Scientist: How does a small helical binder grip a site where exposed aromatic rings and prolines lie among charged side chains and backbone groups that need polar partners? The target is 7,8-dihydroneopterin aldolase: MSTDSITLTGLRVNAHHGLYDFERENGQDFVIDVTVWLDLSGASDSIDRTINYGELAVEVTDAVATNPVDLIETVAERVAAVVLAHEAAERVQVTVHKPEAPIPVPFTDVAVTLTRSRPARVHA

The starting minibinder has 64 residues: RNFTPAERRQRRRYRRQVPHLEPMLRYMLANPPTGVSRWQQRNWEKLLRDFQEQLPKLHRELAQ

Here is the predicted structure of the unmutated complex.
């Protein structure tokens, strides 16, 4: 498993995820951090031999912006799947921040972080 | 009263919200924040308004 990575930090996306009707109607900003682990040693100054972080950022943004769901855990799973669709991606860590979450106490941020790896094929 | 499929979905979403919204609103009214940042205060006040506006709408829709 590679120790090299690409990190996208602070992808801000307005979206309508949430349990409450005012969330679905009004939307709010979500902030996405992504770290993807891949082997960078063979890139040889070629965009075709790495993950294009510009394309990745657009893909993640689009995945978050559409198809509202109730939980940010579900958003994080969706983003992880988008990243792992790149064959070069070995592992991904996704953080989804919801700083305007409807929490009845004062707070600064709430976030969910998950890590997913490309599944190994099992021959049994 | 006969509801369309879209109206039935909306009513289900309303029923899921009420058990959470009412006790959270009561908690907020009893525990206004002190010693918090300006952003935290605005966020809390926005949520209070959202809950105060949403709850009567939910009750009206579910009373039909």
């Amino acid at each position: 498993m590679s120790t090299d990575s690409i990190t996208l930090t602070g992808l801000r996306v307005n979206a309508h995820h949430g349990l409450y009707d005012f969330e679905r109607e009004n939307g709010q900003d979500f902030v996405i951090d992504v770290t993807v682990w891949l082997d960078l040693s063979g890139a040889s100054d070629s965009i075709d031999r790495t993950i294009n972080y510009g394309e990745l950022a657009v893909e993640v943004t689009d995945a978050v912006a559409t198809n509202p769901v109730d939980l940010i855990e579900t958003v994080a799973e969706r983003v992880a799947a988008v990243v792992l669709a790149h064959e070069a991606a070995e592992r991904v860590q996704v953080t989804v921040h919801k700083p305007e979450a409807p929490i009845p106490v004062p707070f600064t941020d709430v976030a969910v972080t998950l890590t997913r790896s490309r599944p190994a094929r099992v021959h049994a | 009263r006969n509801f369309t499929p879209a109206e039935r979905r909306q009513r289900r979403r309303y029923r899921r919200q009420v058990p959470h919204l009412e006790p959270m609103l009561r908690y907020m009214l009893a525990n206004p924040p002190t010693g918090v940042s300006r952003w935290q205060q605005r966020n809390w006040e926005k949520l209070l308004r959202d809950f105060q506006e949403q709850l009567p709408k939910l009750h009206r829709e579910l009373a039909q």

Colleague: It has to cover the greasy surfaces while replacing the hydrogen bonds that displaced water would make. All structures and binding effects here come from computer prediction, not from experiment.

Scientist: Take Tyr14→Gln, in the binder's first helix, where the tyrosine rests against target Asp21.

Colleague: It brings a large predicted gain and becomes the parent, the design that further substitutions build on. Glutamine only grazes Asp21, and binder Glu61 now lies near that like charge. These contacts don't explain the gain.

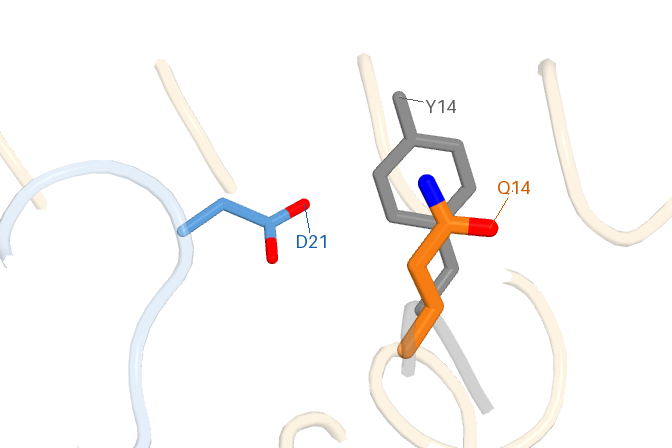
Tyr14→Gln beside target Asp21, with the old side chain gray, the new one orange and target residues blue. The close-ups each come from a single predicted structure, whose polar contacts are dashed; some don't hold up in repeat predictions, and the text doesn't count them.

Scientist: What about Leu47→Thr/Phe51→Ile, in the second helix? Leu47 touches target Phe22, Pro102 and Ile103, and Phe51 touches Tyr20, Phe22 and Pro102.

Colleague: A predicted gain, and both carry forward. Thr47 keeps Pro102 and Ile51 keeps Phe22. Binder His20 and Trp44 now reach target Tyr20 and Val105, respectively, while binder Gln10 loses its hydrogen bond to Asp21 and Glu61 leaves that acid's vicinity. Smaller side chains may let the helices settle differently, though neither substitution is isolated.

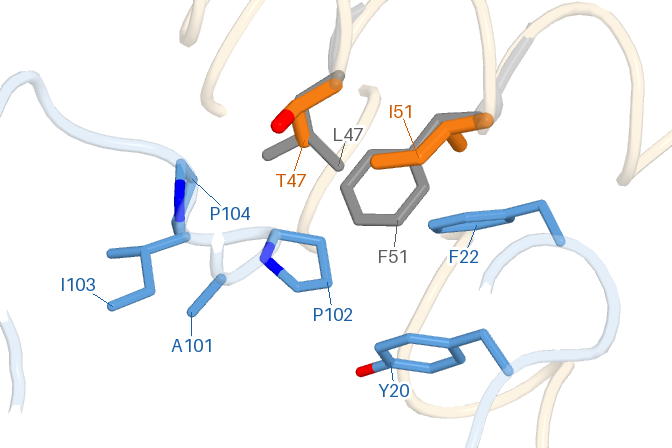
Leu47→Thr/Phe51→Ile with target Tyr20, Phe22 and Ala101 through Pro104.

Scientist: And Arg13→Glu/Arg16→His/Leu21→Val, in the first helix? Arg13 hydrogen-bonds to the target's Leu19 backbone and forms a salt bridge with Asp70, near Arg24. Arg16 brushes Asp70, and Leu21 meets target Tyr20.

Colleague: The predicted loss is large, with no reliable placement of the binder. Reversing the charge facing Asp70 is a plausible cause, but three things change together.

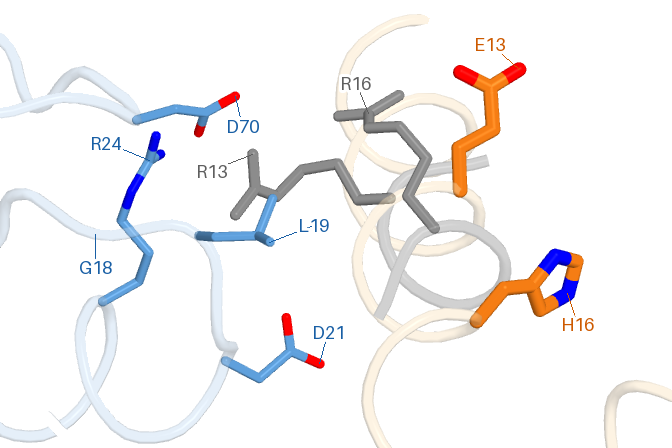
Arg13→Glu/Arg16→His, laid onto the parent's pose, near target Leu19, Arg24 and Asp70.

Scientist: What does Arg16→Thr do alone, given that arginine's light contact with target Asp70?

Colleague: The prediction is essentially unchanged, so the parent stays. Threonine just reaches target Leu19, apparently trading one marginal contact for another.

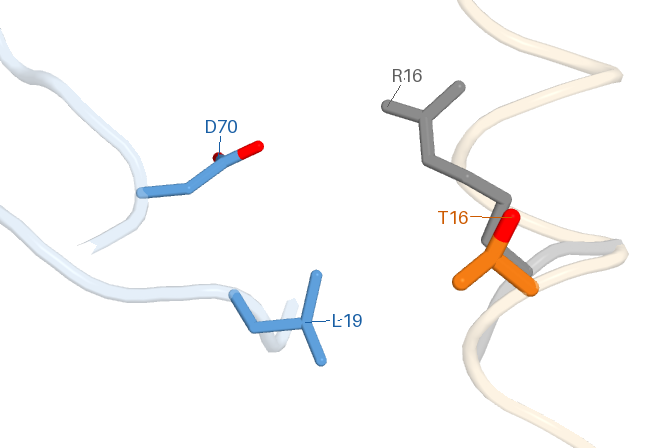
Arg16→Thr with target Leu19 and Asp70.

Scientist: The next step is Gln14→Tyr/Arg16→Thr/Pro19→Ala. Gln14 grazes target Asp21, Arg16 grazes Asp70, and Pro19 has no lasting target contact.

Colleague: Together they give a predicted gain and form the new parent. Thr16 rests on target Leu19, while Tyr14 only brushes Asp21. Binder Leu21 gains target Phe22, and binder Met24 loses Tyr20. Removing proline may steady the first helix, but that effect isn't isolated. Tyrosine's return suggests its earlier cost depends on context or is outweighed here.

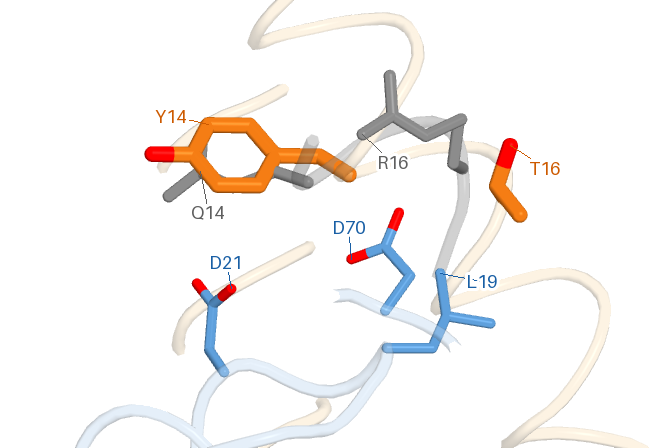
Gln14→Tyr/Arg16→Thr with target Leu19, Asp21 and Asp70.

Scientist: In the second helix, Gln40 lies against target Phe107 and hydrogen-bonds to Thr108. How does Gln40→Glu fare?

Colleague: It is predicted to be about level and isn't kept. Both contacts survive, probably because glutamate has a similar shape and can also accept a hydrogen bond.

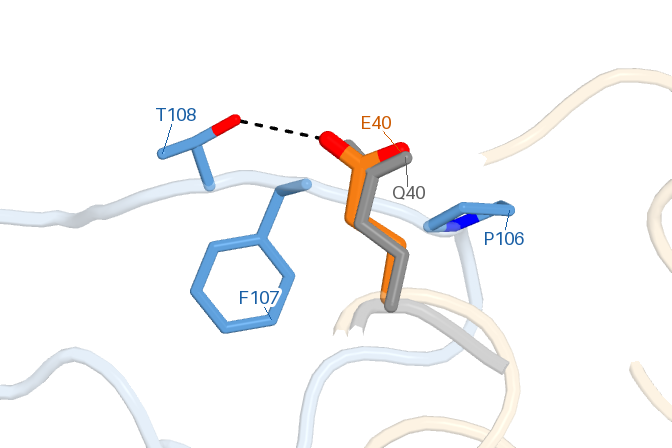
Gln40→Glu with target Pro106, Phe107 and Thr108.

Scientist: On that helix, what about Arg38→Glu/Lys46→Arg/Gln54→Asn? Only Gln54 has steady contact, touching target Phe22 and hydrogen-bonding to its backbone.

Colleague: There is little predicted change, and the parent stands. Asn54 still touches Phe22 but loses the bond, and Glu38 has no steady partner. Arg46 forms a salt bridge with target Glu100, and binder Asn43 bonds to the target's Pro99 backbone. These differences may cancel, or each may matter little.

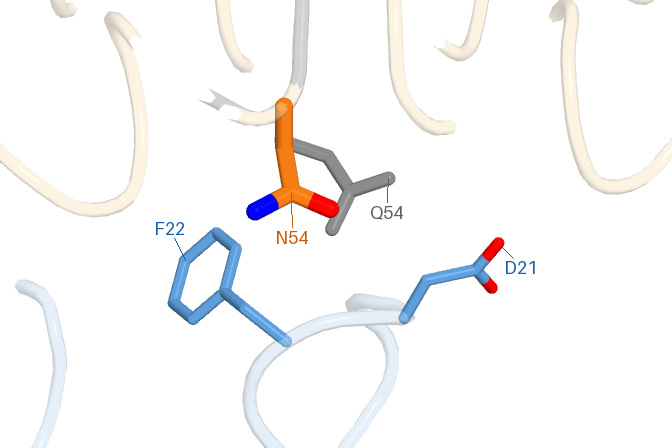
Gln54→Asn with target Asp21 and Phe22.

Scientist: Consider Gln17→Met/Leu58→Ala. Gln17, in the first helix, touches target Tyr20 and hydrogen-bonds to both the backbone and side chain of Asp21. Leu58, in the second, skims Asp21.

Colleague: That produces a large predicted loss. Met17 touches both residues without the hydrogen bonds, and Ala58 loses contact. Binder Tyr14 now bonds to Asp21, and Arg13 switches its salt bridge there from Asp70. Losing glutamine's amide seems the likelier cause, although Ala58 may contribute.

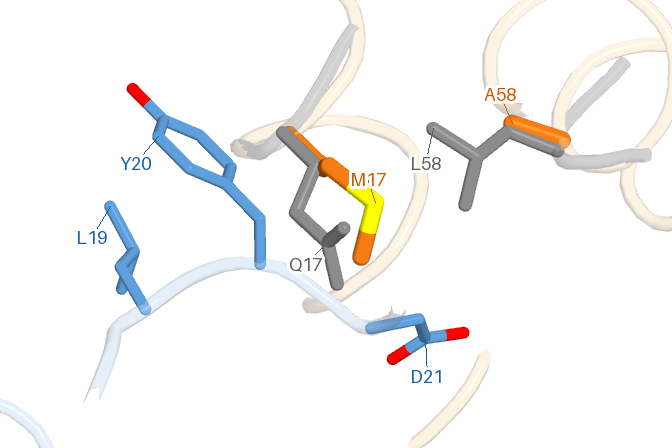
Gln17→Met/Leu58→Ala with target Leu19, Tyr20 and Asp21.

Scientist: What happens with Trp39→Arg/Thr47→Leu/Gln54→Leu? Along the second helix, Trp39 covers target Pro99 and Thr108, Thr47 meets Pro102, and Gln54 holds Phe22.

Colleague: A large predicted loss follows, leaving no dependable binding geometry to inspect. Leucine adds bulk at 47 and removes a hydrogen-bonding group at 54, but this step can't apportion the blame.

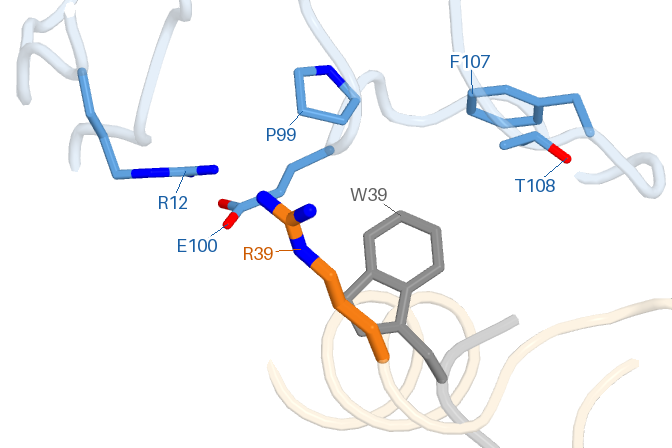
Trp39→Arg with target Pro99, Glu100, Phe107 and Thr108.

Scientist: And Pro33→Gln/Thr47→Tyr/Asp50→Ala? Pro33, in the binder's connecting loop, touches target Pro106, while Thr47 touches Pro102 and Asp50 touches Phe22.

Colleague: The predicted loss is large, and the binder's position is uncertain. Tyrosine might crowd Pro102, or the loop might loosen without proline, but no contacts are available to settle it.

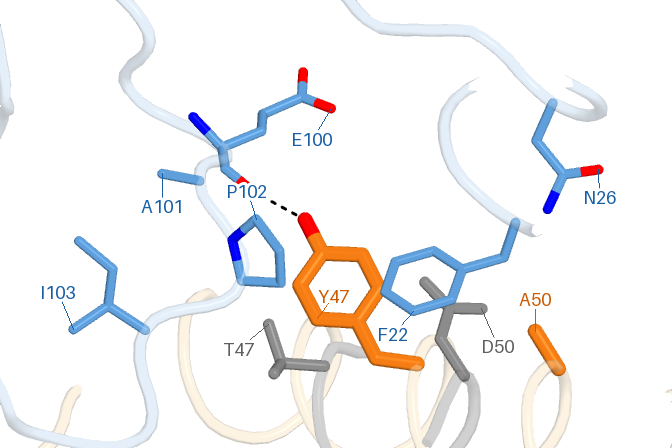
Thr47→Tyr/Asp50→Ala with target Phe22, Asn26 and Glu100 through Ile103.

Scientist: How about Asp50→Trp alone, where the aspartate lies against target Phe22?

Colleague: It gives a predicted loss. Tryptophan keeps Phe22 and adds target Asn26, and binder Lys46 pairs with Glu100, so the added contacts don't account for the result. Perhaps the bulky ring fits this partly polar spot poorly.

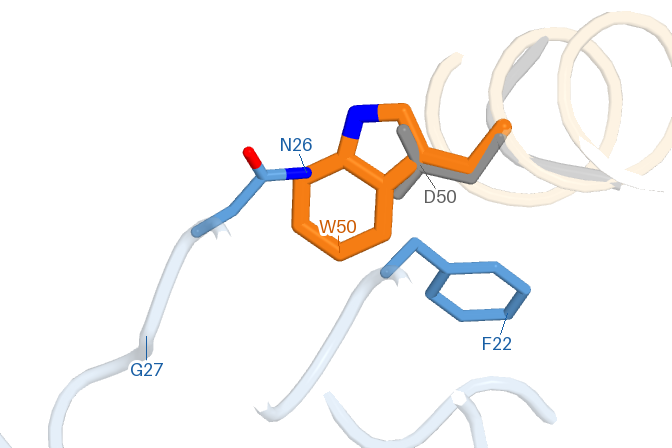
Asp50→Trp with target Phe22, Asn26 and Gly27.

Scientist: Now take Arg13→Leu/Gln17→Leu. The arginine engages the target's Leu19 backbone and Asp70, and the glutamine engages Tyr20 and Asp21.

Colleague: The pair causes a large predicted loss. Leu13 has no steady contact, Leu17 lies against Leu19 and Tyr20, and binder Leu21 loses Phe22. Hydrocarbon side chains apparently can't replace this polar network, which fits the earlier losses involving these positions.

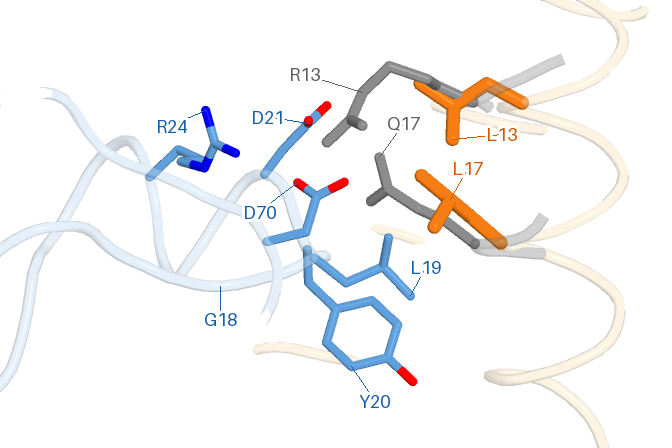
Arg13→Leu/Gln17→Leu with target Leu19, Tyr20, Asp21 and Asp70.

Scientist: What of Thr47→Asn/Asp50→Asn, at the contacts with target Pro102 and Phe22?

Colleague: Predicted binding holds about steady, so the parent remains. Both contacts persist, and Asn47 hydrogen-bonds to the target's Ala101 backbone. Binder Met24 also reaches Pro102, and Lys46 pairs with Glu100. Compact polar residues seem to suit both positions, with no clear need for charge at 50.

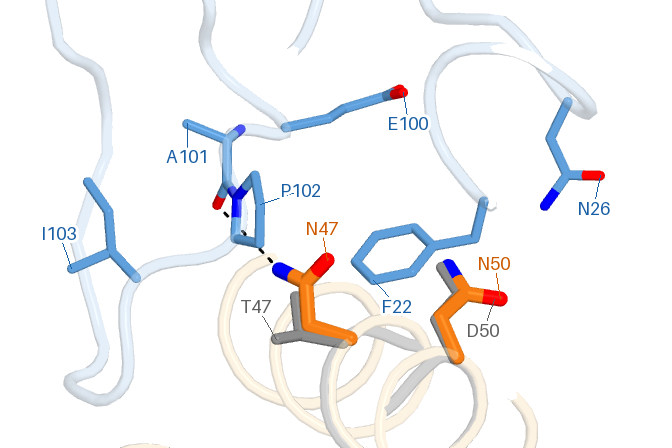
Thr47→Asn/Asp50→Asn with target Phe22, Ala101 and Pro102.

Scientist: And Trp39→Arg by itself, replacing the ring over target Pro99 and Thr108?

Colleague: It is roughly neutral in the prediction and isn't adopted. Arg39 hydrogen-bonds to the Thr108 backbone, and binder Asn43 touches Glu100. The earlier loss with Arg39 therefore probably involves one or both leucines, or the combination.

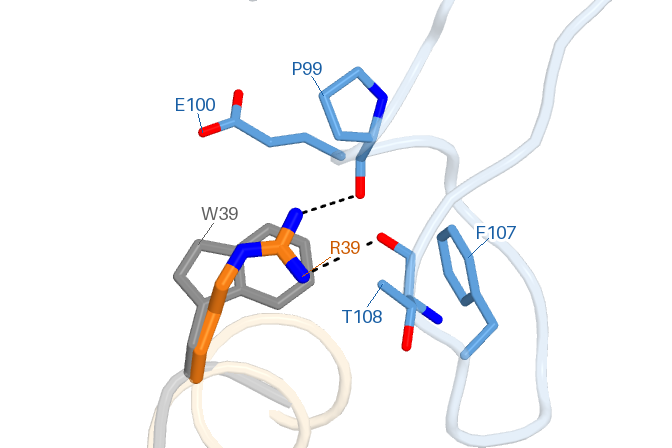
Trp39→Arg beside target Pro99, Glu100, Phe107 and Thr108.

Scientist: How does Tyr14→Arg/Leu21→Phe/Trp39→Lys compare? Tyr14 skims target Asp21, Leu21 touches Tyr20 and Phe22, and Trp39 covers Pro99 and Thr108.

Colleague: No appreciable change is predicted, and the parent stays. Phe21 keeps both aromatic neighbors, while Arg14 and Lys39 lack steady contacts. Binder His20 hydrogen-bonds to target Tyr20, and Asn43 to the Ala101 backbone. The tryptophan looks dispensable, though these bonds may compensate.

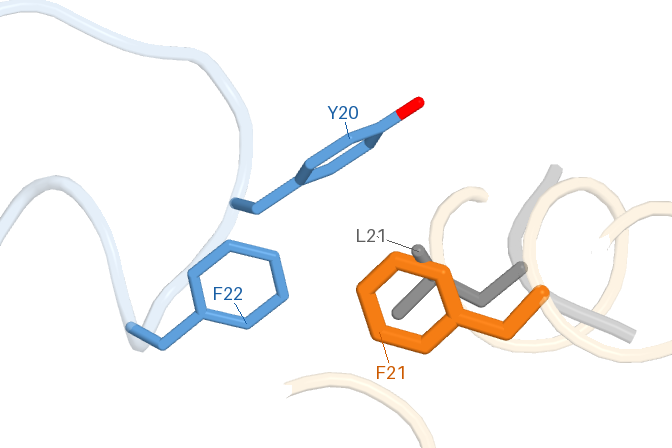
Leu21→Phe with target Tyr20 and Phe22.

Scientist: What about Gln54→Thr, where glutamine touches target Phe22 and bonds to its backbone?

Colleague: The prediction hardly moves, and the substitution isn't retained. Threonine keeps the contact without the hydrogen bond, suggesting that bond contributes little.

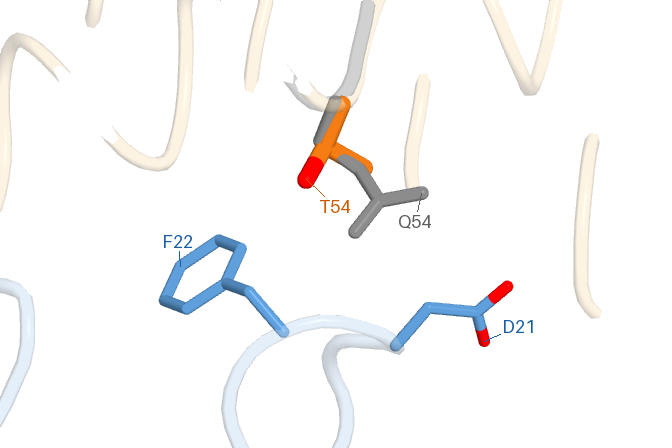
Gln54→Thr with target Asp21 and Phe22.

Scientist: And Leu58→His, where leucine just reaches target Asp21?

Colleague: It is predicted to roughly match the parent, which stays. Histidine sits more fully against Asp21, binder Arg13 adds a salt bridge to that acid, and Gln17 bonds to the target's Leu19 backbone. The new polar contacts may only repay the cost of displacing water.

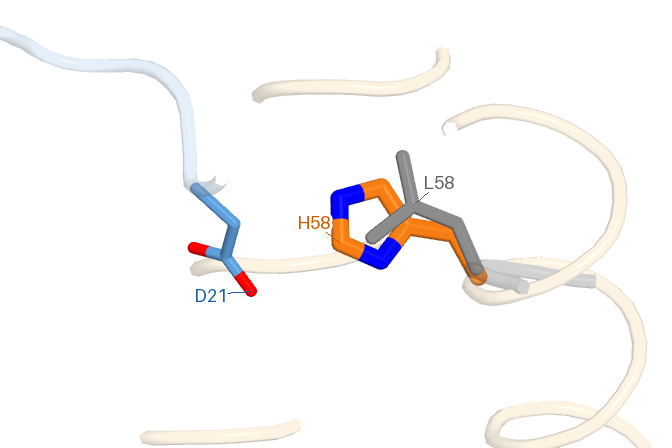
Leu58→His beside target Asp21.

Scientist: Which design comes out best overall?

Colleague: The one carrying Arg16→Thr/Pro19→Ala/Leu47→Thr/Phe51→Ile, with Tyr14 restored. It shows a large predicted gain over the start and a confidently modelled interface: RNFTPAERRQRRRYRTQVAHLEPMLRYMLANPPTGVSRWQQRNWEKTLRDIQEQLPKLHRELAQ

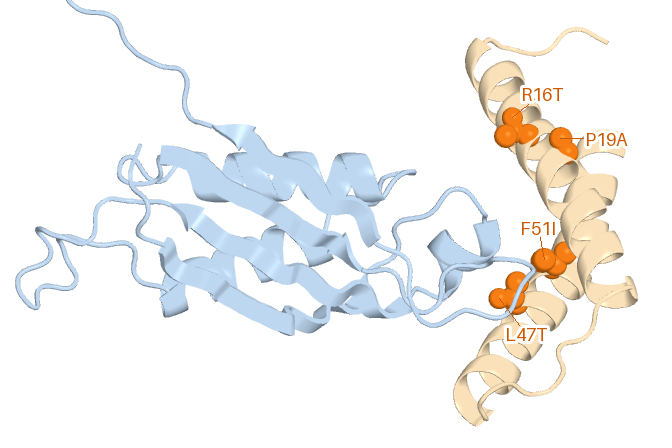
The final complex, with the target pale blue, the binder pale orange and side chains that differ from the start as orange spheres.

Scientist: So what does this target want from a binder?

Colleague: The predictions favor a polar anchor beside a broad hydrophobic contact. Binder Arg13 supplies a positive charge for target Asp70 and a hydrogen bond to the Leu19 backbone, while Gln17 supplies an amide for Asp21. Every variant replacing either shows a large predicted loss, though neither is changed alone.

Binder His20, Leu21 and Ile51 cover the target's Tyr20 and Phe22 rings, and Thr16 meets Leu19. Binder Met24, Tyr27, Met28, Pro33, Val36 and Trp44 offer nonpolar surface to target Pro104 through Pro106, although most of these go untested. Compact residues are favored nearby: threonine or asparagine at binder position 47, and aspartate or asparagine at 50. Position 40 accepts glutamine or glutamate, and 39, 54 and 58 tolerate some polar replacements.

The predictions argue against making the anchor hydrophobic or acidic, placing large rings at 47 or 50, and assuming that extra contacts mean tighter binding.